# Side-chain replacements at the interface of a nanobody and a GIY-YIG domain

A leucine in a surface loop lies at the centre of this site on the target, a bacterial GIY-YIG domain-containing protein. The binder is a 121-residue nanobody. All structures and binding outcomes described here are computed, and none has been measured.

Target sequence: MFFYVYILLSLKNGSLYIGFTTDLRKRFKQHNNGESEATKSFRPYTLIHYEAFLSEKDAKNREEYLKSGYGRRTIKKLLQNYLK

Starting nanobody: QWQLVESGGGLVQAGGSLRLSCTASGFSFSNFILAWYRQTAGNEREWVAFIVQSNETDYAKSVKGRFTISRDNAKNTVYLQMNSLKPEDTAVYYCATLRFNVRRLKLYTYWGQGTPVTVSS

Computed backbone of the complex, before any changes:
């Protein structure tokens, strides 16, 4: 069973949302269906990056890091060729 | 120089179909996310559908199962096939190209002029 950390891009305002899930397809649909208060207002989103972990703790640690100020620099490197 | 030109809008009876087209000139949209939005008077533009570079698509809940977005990169054209149209689908429909600048973390949107669609009961 994998644990996923993912990054969504808002196509409304360009904001990034970082989340954690065990089911990427289901969770992505929930976001765009308006079932998350955190993302509802800036729909639609597209999934632009995800990482899979066998350890829930490692996934949670990665999520926390990517949400931090240092994580912002990592995200820019991960996505440097996206929509170039 | 750069243009997005929408076509295919018009008047149609409820239950009918329309196919909207949007053609880019002056640039290739192969590296853009393409979307359709719609707007009724006094309201904000509402997302309808998008298609990403890999041809993955998503739709607003209100049109899912009735509308299909597709693109033809050779013709530099994005389409919206609208079936089983309802009066509540009446709006001005806009195509849009979206580009995300990762270094600035900023989304850039370029809009077409819009094509009106009226669905009569």
């Amino acid at each position: 069973m994998f644990f996923y950390v993912y990054i969504l891009l808002s196509l409304k305002n360009g904001s990034l949302y970082i989340g954690f899930t065990t089911d990427l397809r289901k969770r992505f649909k929930q976001h765009n269906n308006g079932e998350s208060e955190a993302t509802k207002s800036f729909r639609p989103y597209t999934l632009i990056h995800y990482e899979a972990f066998l350890s829930e703790k490692d996934a949670k640690n990665r999520e926390e890091y990517l949400k931090s100020g240092y994580g912002r620099r990592t995200i820019k490197k991960l996505l440097q060729n996206y929509l170039k | 120089q750069w243009q997005l030109v929408e076509s295919g809008g018009g008047l149609v009876q409820a239950g009918g179909s329309l196919r909207l087209s949007c053609t880019a000139s002056g640039f290739s949209f192969s590296n853009f996310i393409l979307a359709w939005y719609r707007q009724t008077a006094g309201n904000e533009r509402e997302w309808v559908a998008f298609i990403v570079q890999s041809n993955e698509t998503d739709y607003a809940k209100s049109v899912k199962g009735r509308f299909t977005i597709s693109r033809d990169n050779a013709k530099n054209t994005v389409y919206l096939q609208m079936n089983s149209l309802k009066p509540e689908d009446t709006a001005v429909y806009y195509c849009a190209t979206l580009r995300f600048n990762v270094r600035r973390l900023k989304l850039y949107t370029y809009w077409g002029q819009g094509t009106p669609v009226t669905v009569s009961s």

Numbering is sequential along each chain and follows no antibody scheme. The central leucine, target Leu11, initially lies against nanobody Ile33 (CDR1), Phe50 (CDR2), and Leu98 and Leu107 (CDR3). Every replacement is in the nanobody, and each mutant is compared with the parent, meaning the best design up to that point.

## CDR3 and CDR1 along the target's C-terminal region

The Leu105Ser mutant is predicted to bind about as well as the parent. In CDR3, Leu105 rests against the helical target residues Arg72 and Lys76, whereas the short serine only grazes Lys76. Other contacts around target Tyr82 and Leu83 rearrange. The leucine's packing apparently contributes little.

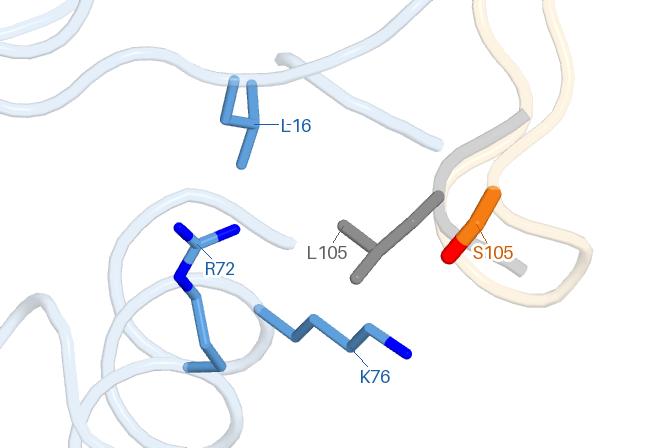
Leu105Ser beside target Leu16, Arg72 and Lys76, with the old side chain gray, the new one orange and target residues blue. These views use one predicted model apiece and draw its polar contacts as dashes; some don't hold up in repeat predictions, and the text doesn't count them.

Modelled against the target, Ile33Phe shows essentially no change in affinity. The isoleucine meets target Leu11 and Leu83, while the larger ring reaches Leu9, Leu11, Thr46 and Tyr82. Nanobody Tyr37 gains a hydrogen bond to the target backbone, but Arg99 loses one and Phe100 leaves target Tyr82, so gains and losses may cancel.

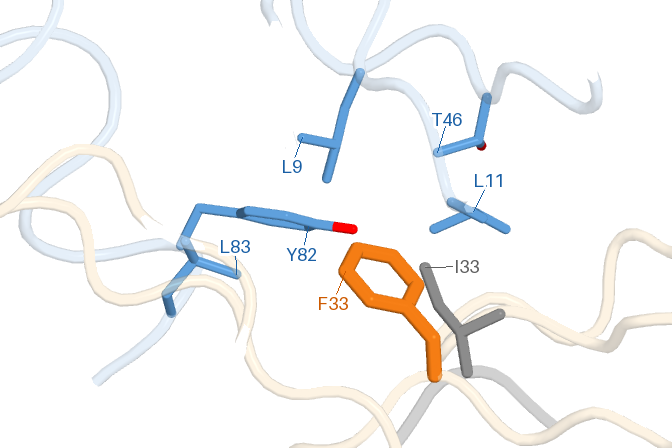
Ile33Phe among target Leu9, Leu11, Thr46, Tyr82 and Leu83.

Computed binding for Asn31Pro is about the same as the parent's. Both residues make only glancing contact with target Leu83, and this peripheral location in CDR1 may explain why a rigid proline is tolerated.

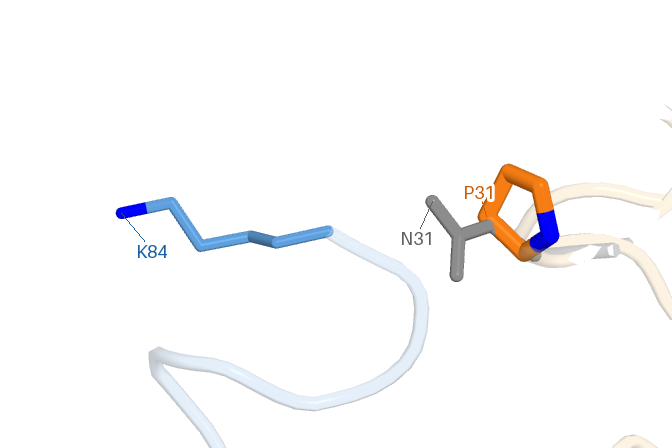
Asn31Pro near target Lys84.

## CDR3 at the Leu11 loop and the Lys76 helix

Predicted affinity for Leu107Asn declines from that of the parent. Leu107 covers target Leu11 and Gly14, and the mutant cannot be placed on the target with confidence. Asparagine is similar in size but polar, and probably makes a poor partner for this nonpolar patch.

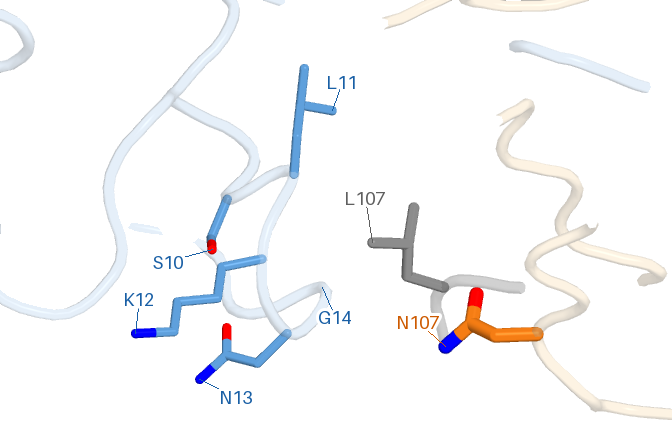
Leu107Asn laid onto the parent's pose, beside target Ser10 through Gly14.

The Val102Glu mutant looks like a far worse binder in the prediction. Val102 sits against target Lys76 and Leu79, and no reliable pose emerges with glutamate. Although the lysine might offer a salt bridge, the cost of stripping water from a carboxylate beside Leu79 may outweigh it.

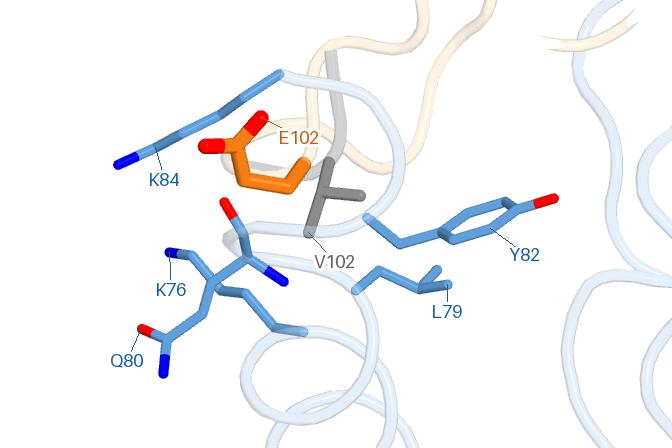
Val102Glu with target Lys76, Leu79, Gln80 and Tyr82.

Modelled against the target, Leu107Tyr brings no appreciable change in affinity. The nanobody adopts a different pose, however. The tyrosine keeps target Leu11, exchanges Gly14 for Pro44, and hydrogen-bonds through its backbone to target Thr46. The result therefore does not show that a ring fits where the leucine sits.

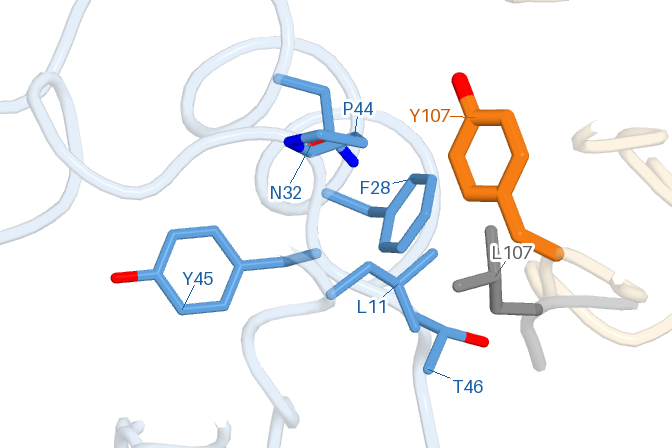
Leu107Tyr with the parent laid onto the new pose, near target Leu11, Pro44 and Thr46.

Computed binding for Leu98Tyr is weaker. Leu98 touches target Leu11, while the mutant's placement is uncertain. The long phenolic side chain may be too large for this crowded part of the interface.

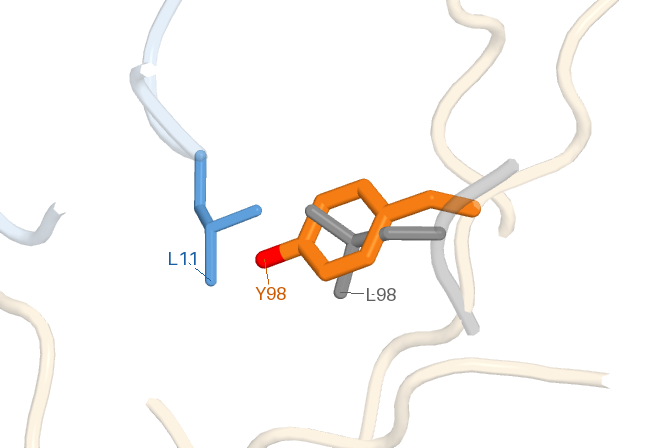
Leu98Tyr laid onto the parent's pose, beside target Leu11.

## CDR2 and the middle of CDR3

Predicted affinity for the double mutant Phe50Glu and Arg103Asp falls below the parent's. Phe50 spans target Leu11, Pro44, Tyr45 and Thr46, and the Arg103 backbone hydrogen-bonds to target Lys76. The mutant has no well-defined pose. Putting a charge in place of the ring is a plausible cause, but the two effects cannot be separated.

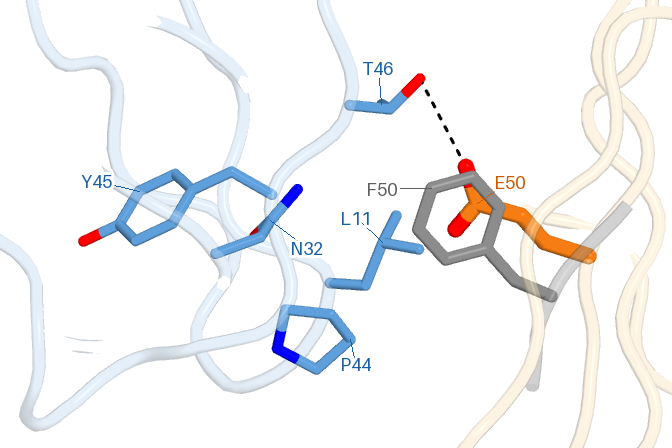
Phe50Glu facing target Leu11, Pro44, Tyr45 and Thr46.

The Gln53Trp mutant is predicted to be neither a better nor a worse binder. Gln53 leans on target Leu83, whereas tryptophan finds no lasting partner. The glutamine contact seems dispensable, and the added aromatic surface goes unused.

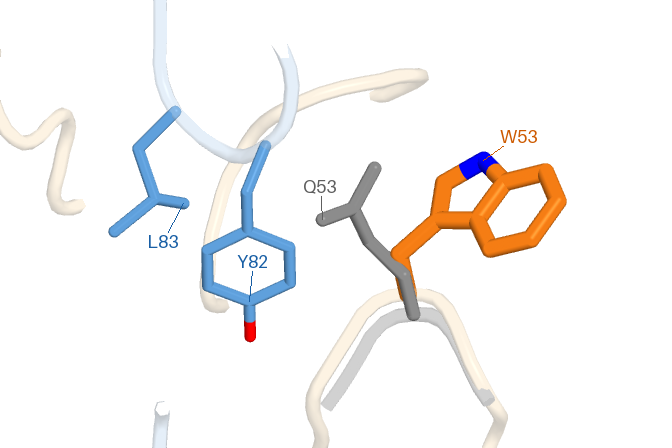
Gln53Trp near target Tyr82 and Leu83.

Modelled together, Gln53Phe and Val102Leu give a loss in affinity. The original residues touch target Leu83 and the Lys76 helix, respectively, and the mutant cannot be positioned reliably. Since position 53 tolerates tryptophan, a poor fit of leucine at 102 is the likelier cause, though neither replacement is tested alone.

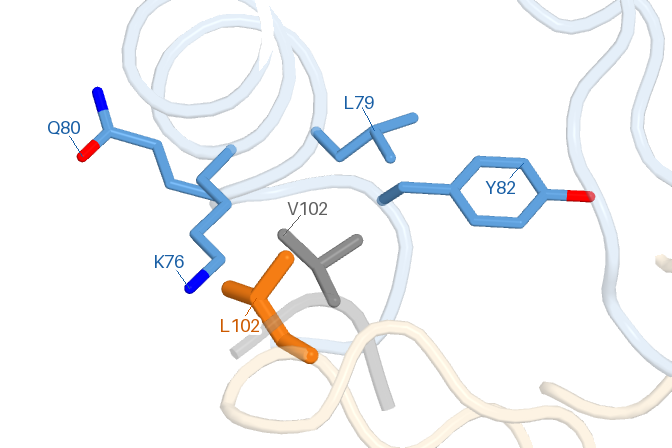
Val102Leu with target Lys76, Leu79, Gln80 and Tyr82.

Computed binding for Leu105Met is tighter. Methionine keeps the contact with target Lys76 and trades Arg72 for Leu16, in a strand. Its flexible, unbranched chain seems to reach hydrophobic surface that neither leucine nor serine engages. This mutant replaces the starting design as the parent.

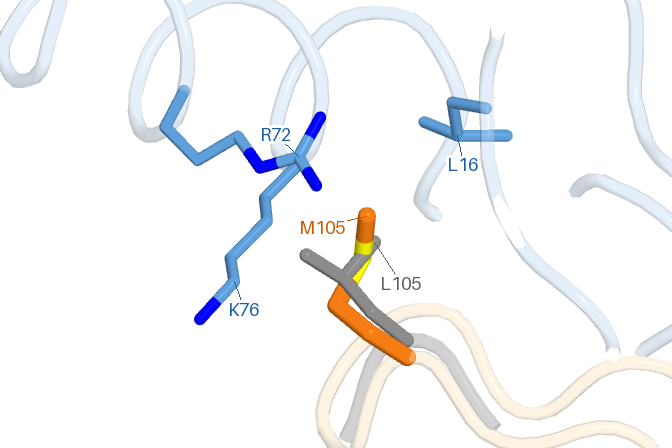
Leu105Met beside target Leu16, Arg72 and Lys76.

## The Leu11 loop and the CDR1 rim

Predicted affinity for Leu107Gln drops far below that of the new parent. Leu107 now lies along target Leu11, Asn13 and Gly14, and glutamine yields no dependable pose. As with asparagine, an amide appears unable to stand in for a hydrocarbon here.

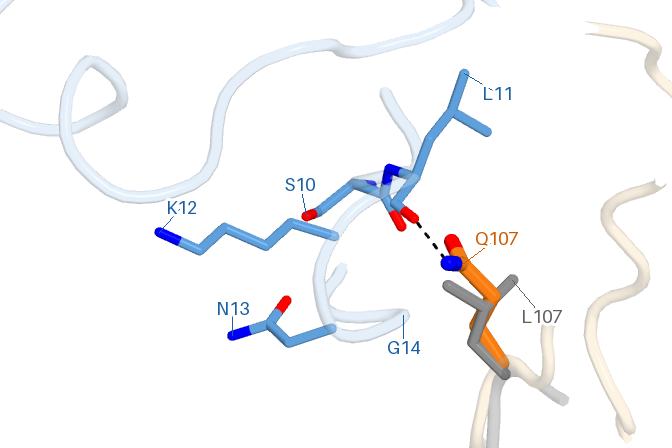
Leu107Gln beside target Ser10 through Gly14.

The Asn31Gly mutant is expected to bind much like the parent. Asparagine brushes target Leu83 and Lys84, and glycine only Leu83, while nanobody Val102 picks up target Tyr82. Together with the proline result, this suggests that the side chain matters little.

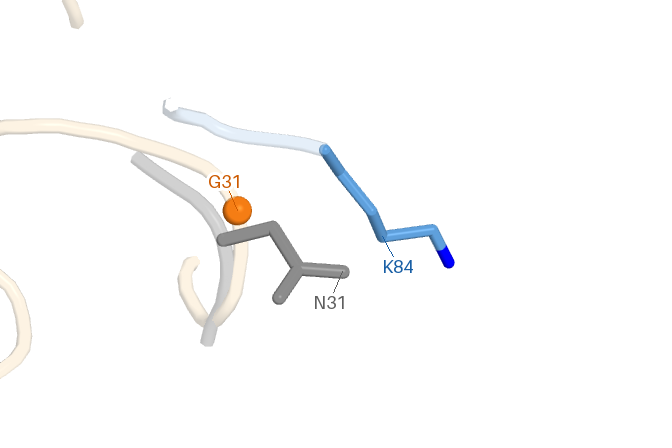
Asn31Gly near target Lys84.

Modelled against the target, Leu107Phe shows a large loss in affinity. The leucine's fit along target Leu11, Asn13 and Gly14 gives way to an uncertain placement. Hydrophobicity alone seems insufficient: a ring may be too bulky against this loop, which would also account for the altered pose with tyrosine.

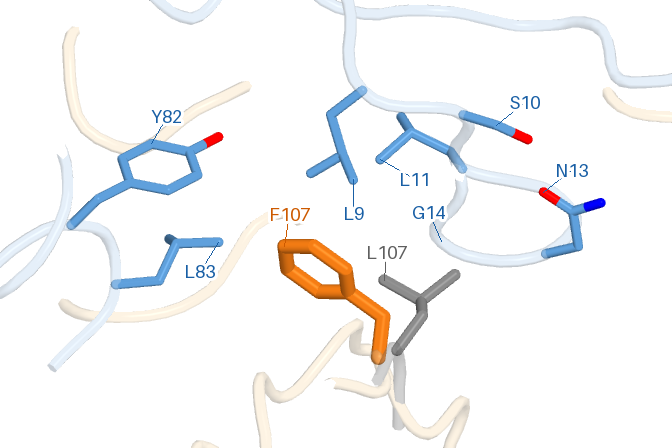
Leu107Phe laid onto the parent's pose, near target Leu9, Leu11, Asn13 and Gly14.

Computed binding for Leu98His is much tighter. Histidine touches target Leu11, as leucine does. Elsewhere, nanobody Glu44 gains a salt bridge to target Lys12 and Val102 meets target Tyr82, while Phe100 leaves target Leu16. The compact ring may let the nanobody settle in a way that tyrosine cannot, but its own contact does not explain so large a gain. The replacement is carried forward.

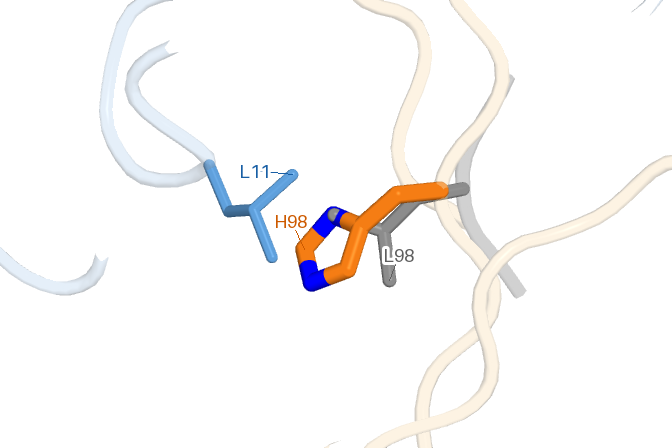
Leu98His beside target Leu11.

## The CDR2 face and the surface around target Tyr82

Predicted affinity for Val52Thr with Glu56Phe improves on the parent's. Valine and threonine both just skim target Thr46. Glu56 has no stable partner, whereas Phe56 lies against Phe28 on a target helix. This aromatic pairing is a plausible source of the gain, although no mutant isolates it. Both replacements join the parent.

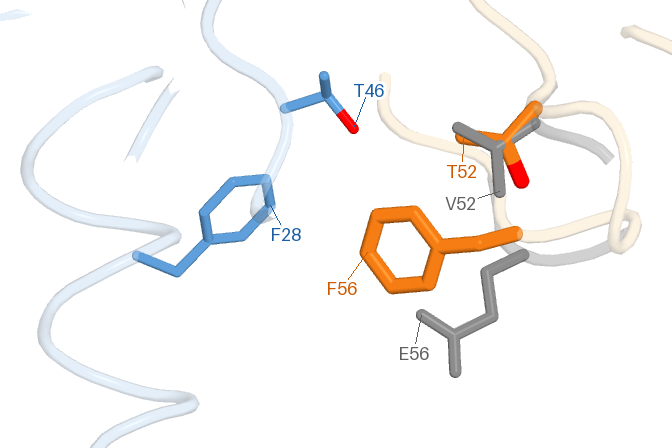
Val52Thr and Glu56Phe with target Phe28 and Thr46.

The Phe100Met mutant is predicted to be a worse binder. Phe100 covers target Leu9, Gly14 and Tyr82, while methionine reaches Leu9 and Leu83. Nanobody Asn31 and Arg103 lose their hydrogen bonds to the target, and Val102 parts from target Tyr82. The rigid ring may therefore brace the surrounding loops as well as fill space.

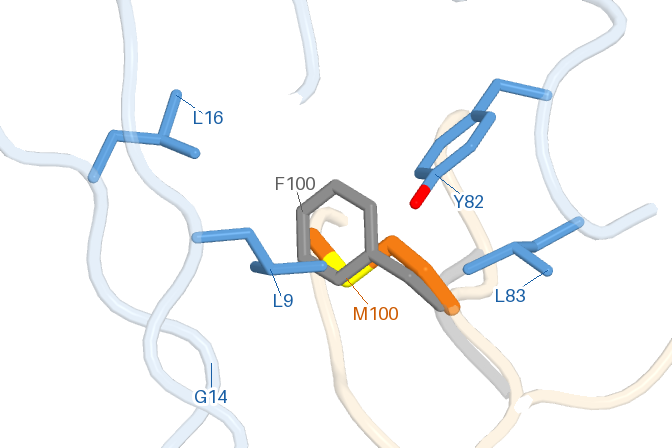
Phe100Met among target Leu9, Gly14, Leu16, Tyr82 and Leu83.

Modelled together, Ile33Val and Phe50Ser cause a large loss in affinity. Ile33's packing on target Leu11 and Leu83 dwindles to faint contacts, and serine keeps none of Phe50's hold on target Leu11, Pro44, Tyr45 and Thr46. Nanobody Asn31, Gln53 and Arg99 also lose contacts at the target's C-terminus. Shortening both side chains probably hollows out the hydrophobic core, with each one's share unknown.

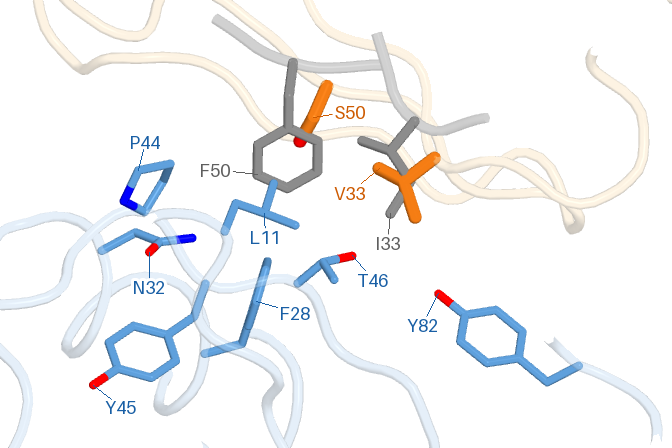
Ile33Val and Phe50Ser with target Leu11, Pro44, Tyr45, Thr46 and Tyr82.

Computed binding for Val102Gln is essentially unaltered. Valine contacts target Lys76, Leu79 and Tyr82, whereas glutamine lies against Gln80 and hydrogen-bonds to the Tyr82 backbone. Nanobody Phe100 takes up target Leu79 and Leu83, perhaps in compensation. Tolerance of this neutral amide suggests that charge is glutamate's drawback, although the parents differ. Valine is retained.

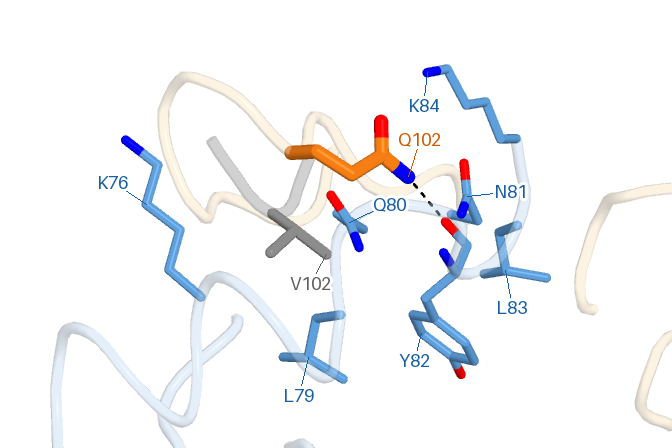
Val102Gln with target Lys76, Leu79, Gln80 and Tyr82.

## The interface as a whole

The best design carries Val52Thr, Glu56Phe, Leu98His and Leu105Met, and is predicted to bind far better than the starting nanobody, with a confidently modelled interface.

Final nanobody: QWQLVESGGGLVQAGGSLRLSCTASGFSFSNFILAWYRQTAGNEREWVAFITQSNFTDYAKSVKGRFTISRDNAKNTVYLQMNSLKPEDTAVYYCATHRFNVRRMKLYTYWGQGTPVTVSS

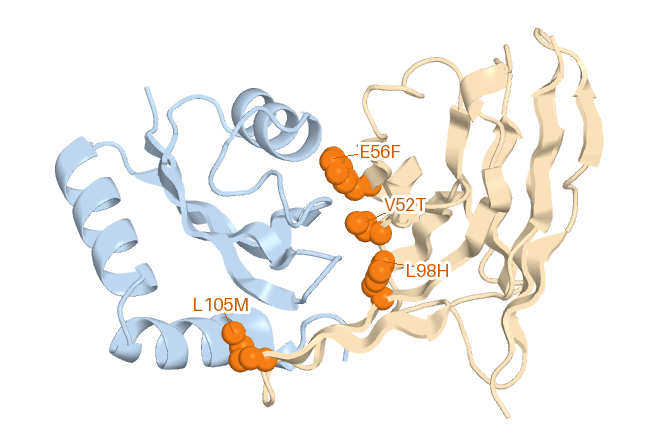
The final complex, with the target pale blue, the nanobody pale orange and side chains that differ from the start as orange spheres.

The predictions favor a binder that surrounds target Leu11 with closely fitting side chains: isoleucine or phenylalanine at 33, phenylalanine at 50, histidine at 98 and leucine at 107. Beside this core, they favor phenylalanine at 100 over target Leu9 and Tyr82, and methionine at 105 reaching target Leu16. Phenylalanine at 56, tested only alongside Thr52, extends the interface to target Phe28. Position 102 accepts valine or glutamine, and the rim positions 31 and 53 appear permissive.

The predictions disfavor amides or phenylalanine at 107, tyrosine at 98, methionine at 100 and glutamate at 102. They also disfavor the paired changes that shrink 33 and 50, make 50 and 103 acidic, or combine Phe53 with Leu102. Added hydrophobic surface is expected to help where it reaches an unused nonpolar patch of the target, while close to target Leu11, shape appears to matter as much as hydrophobicity.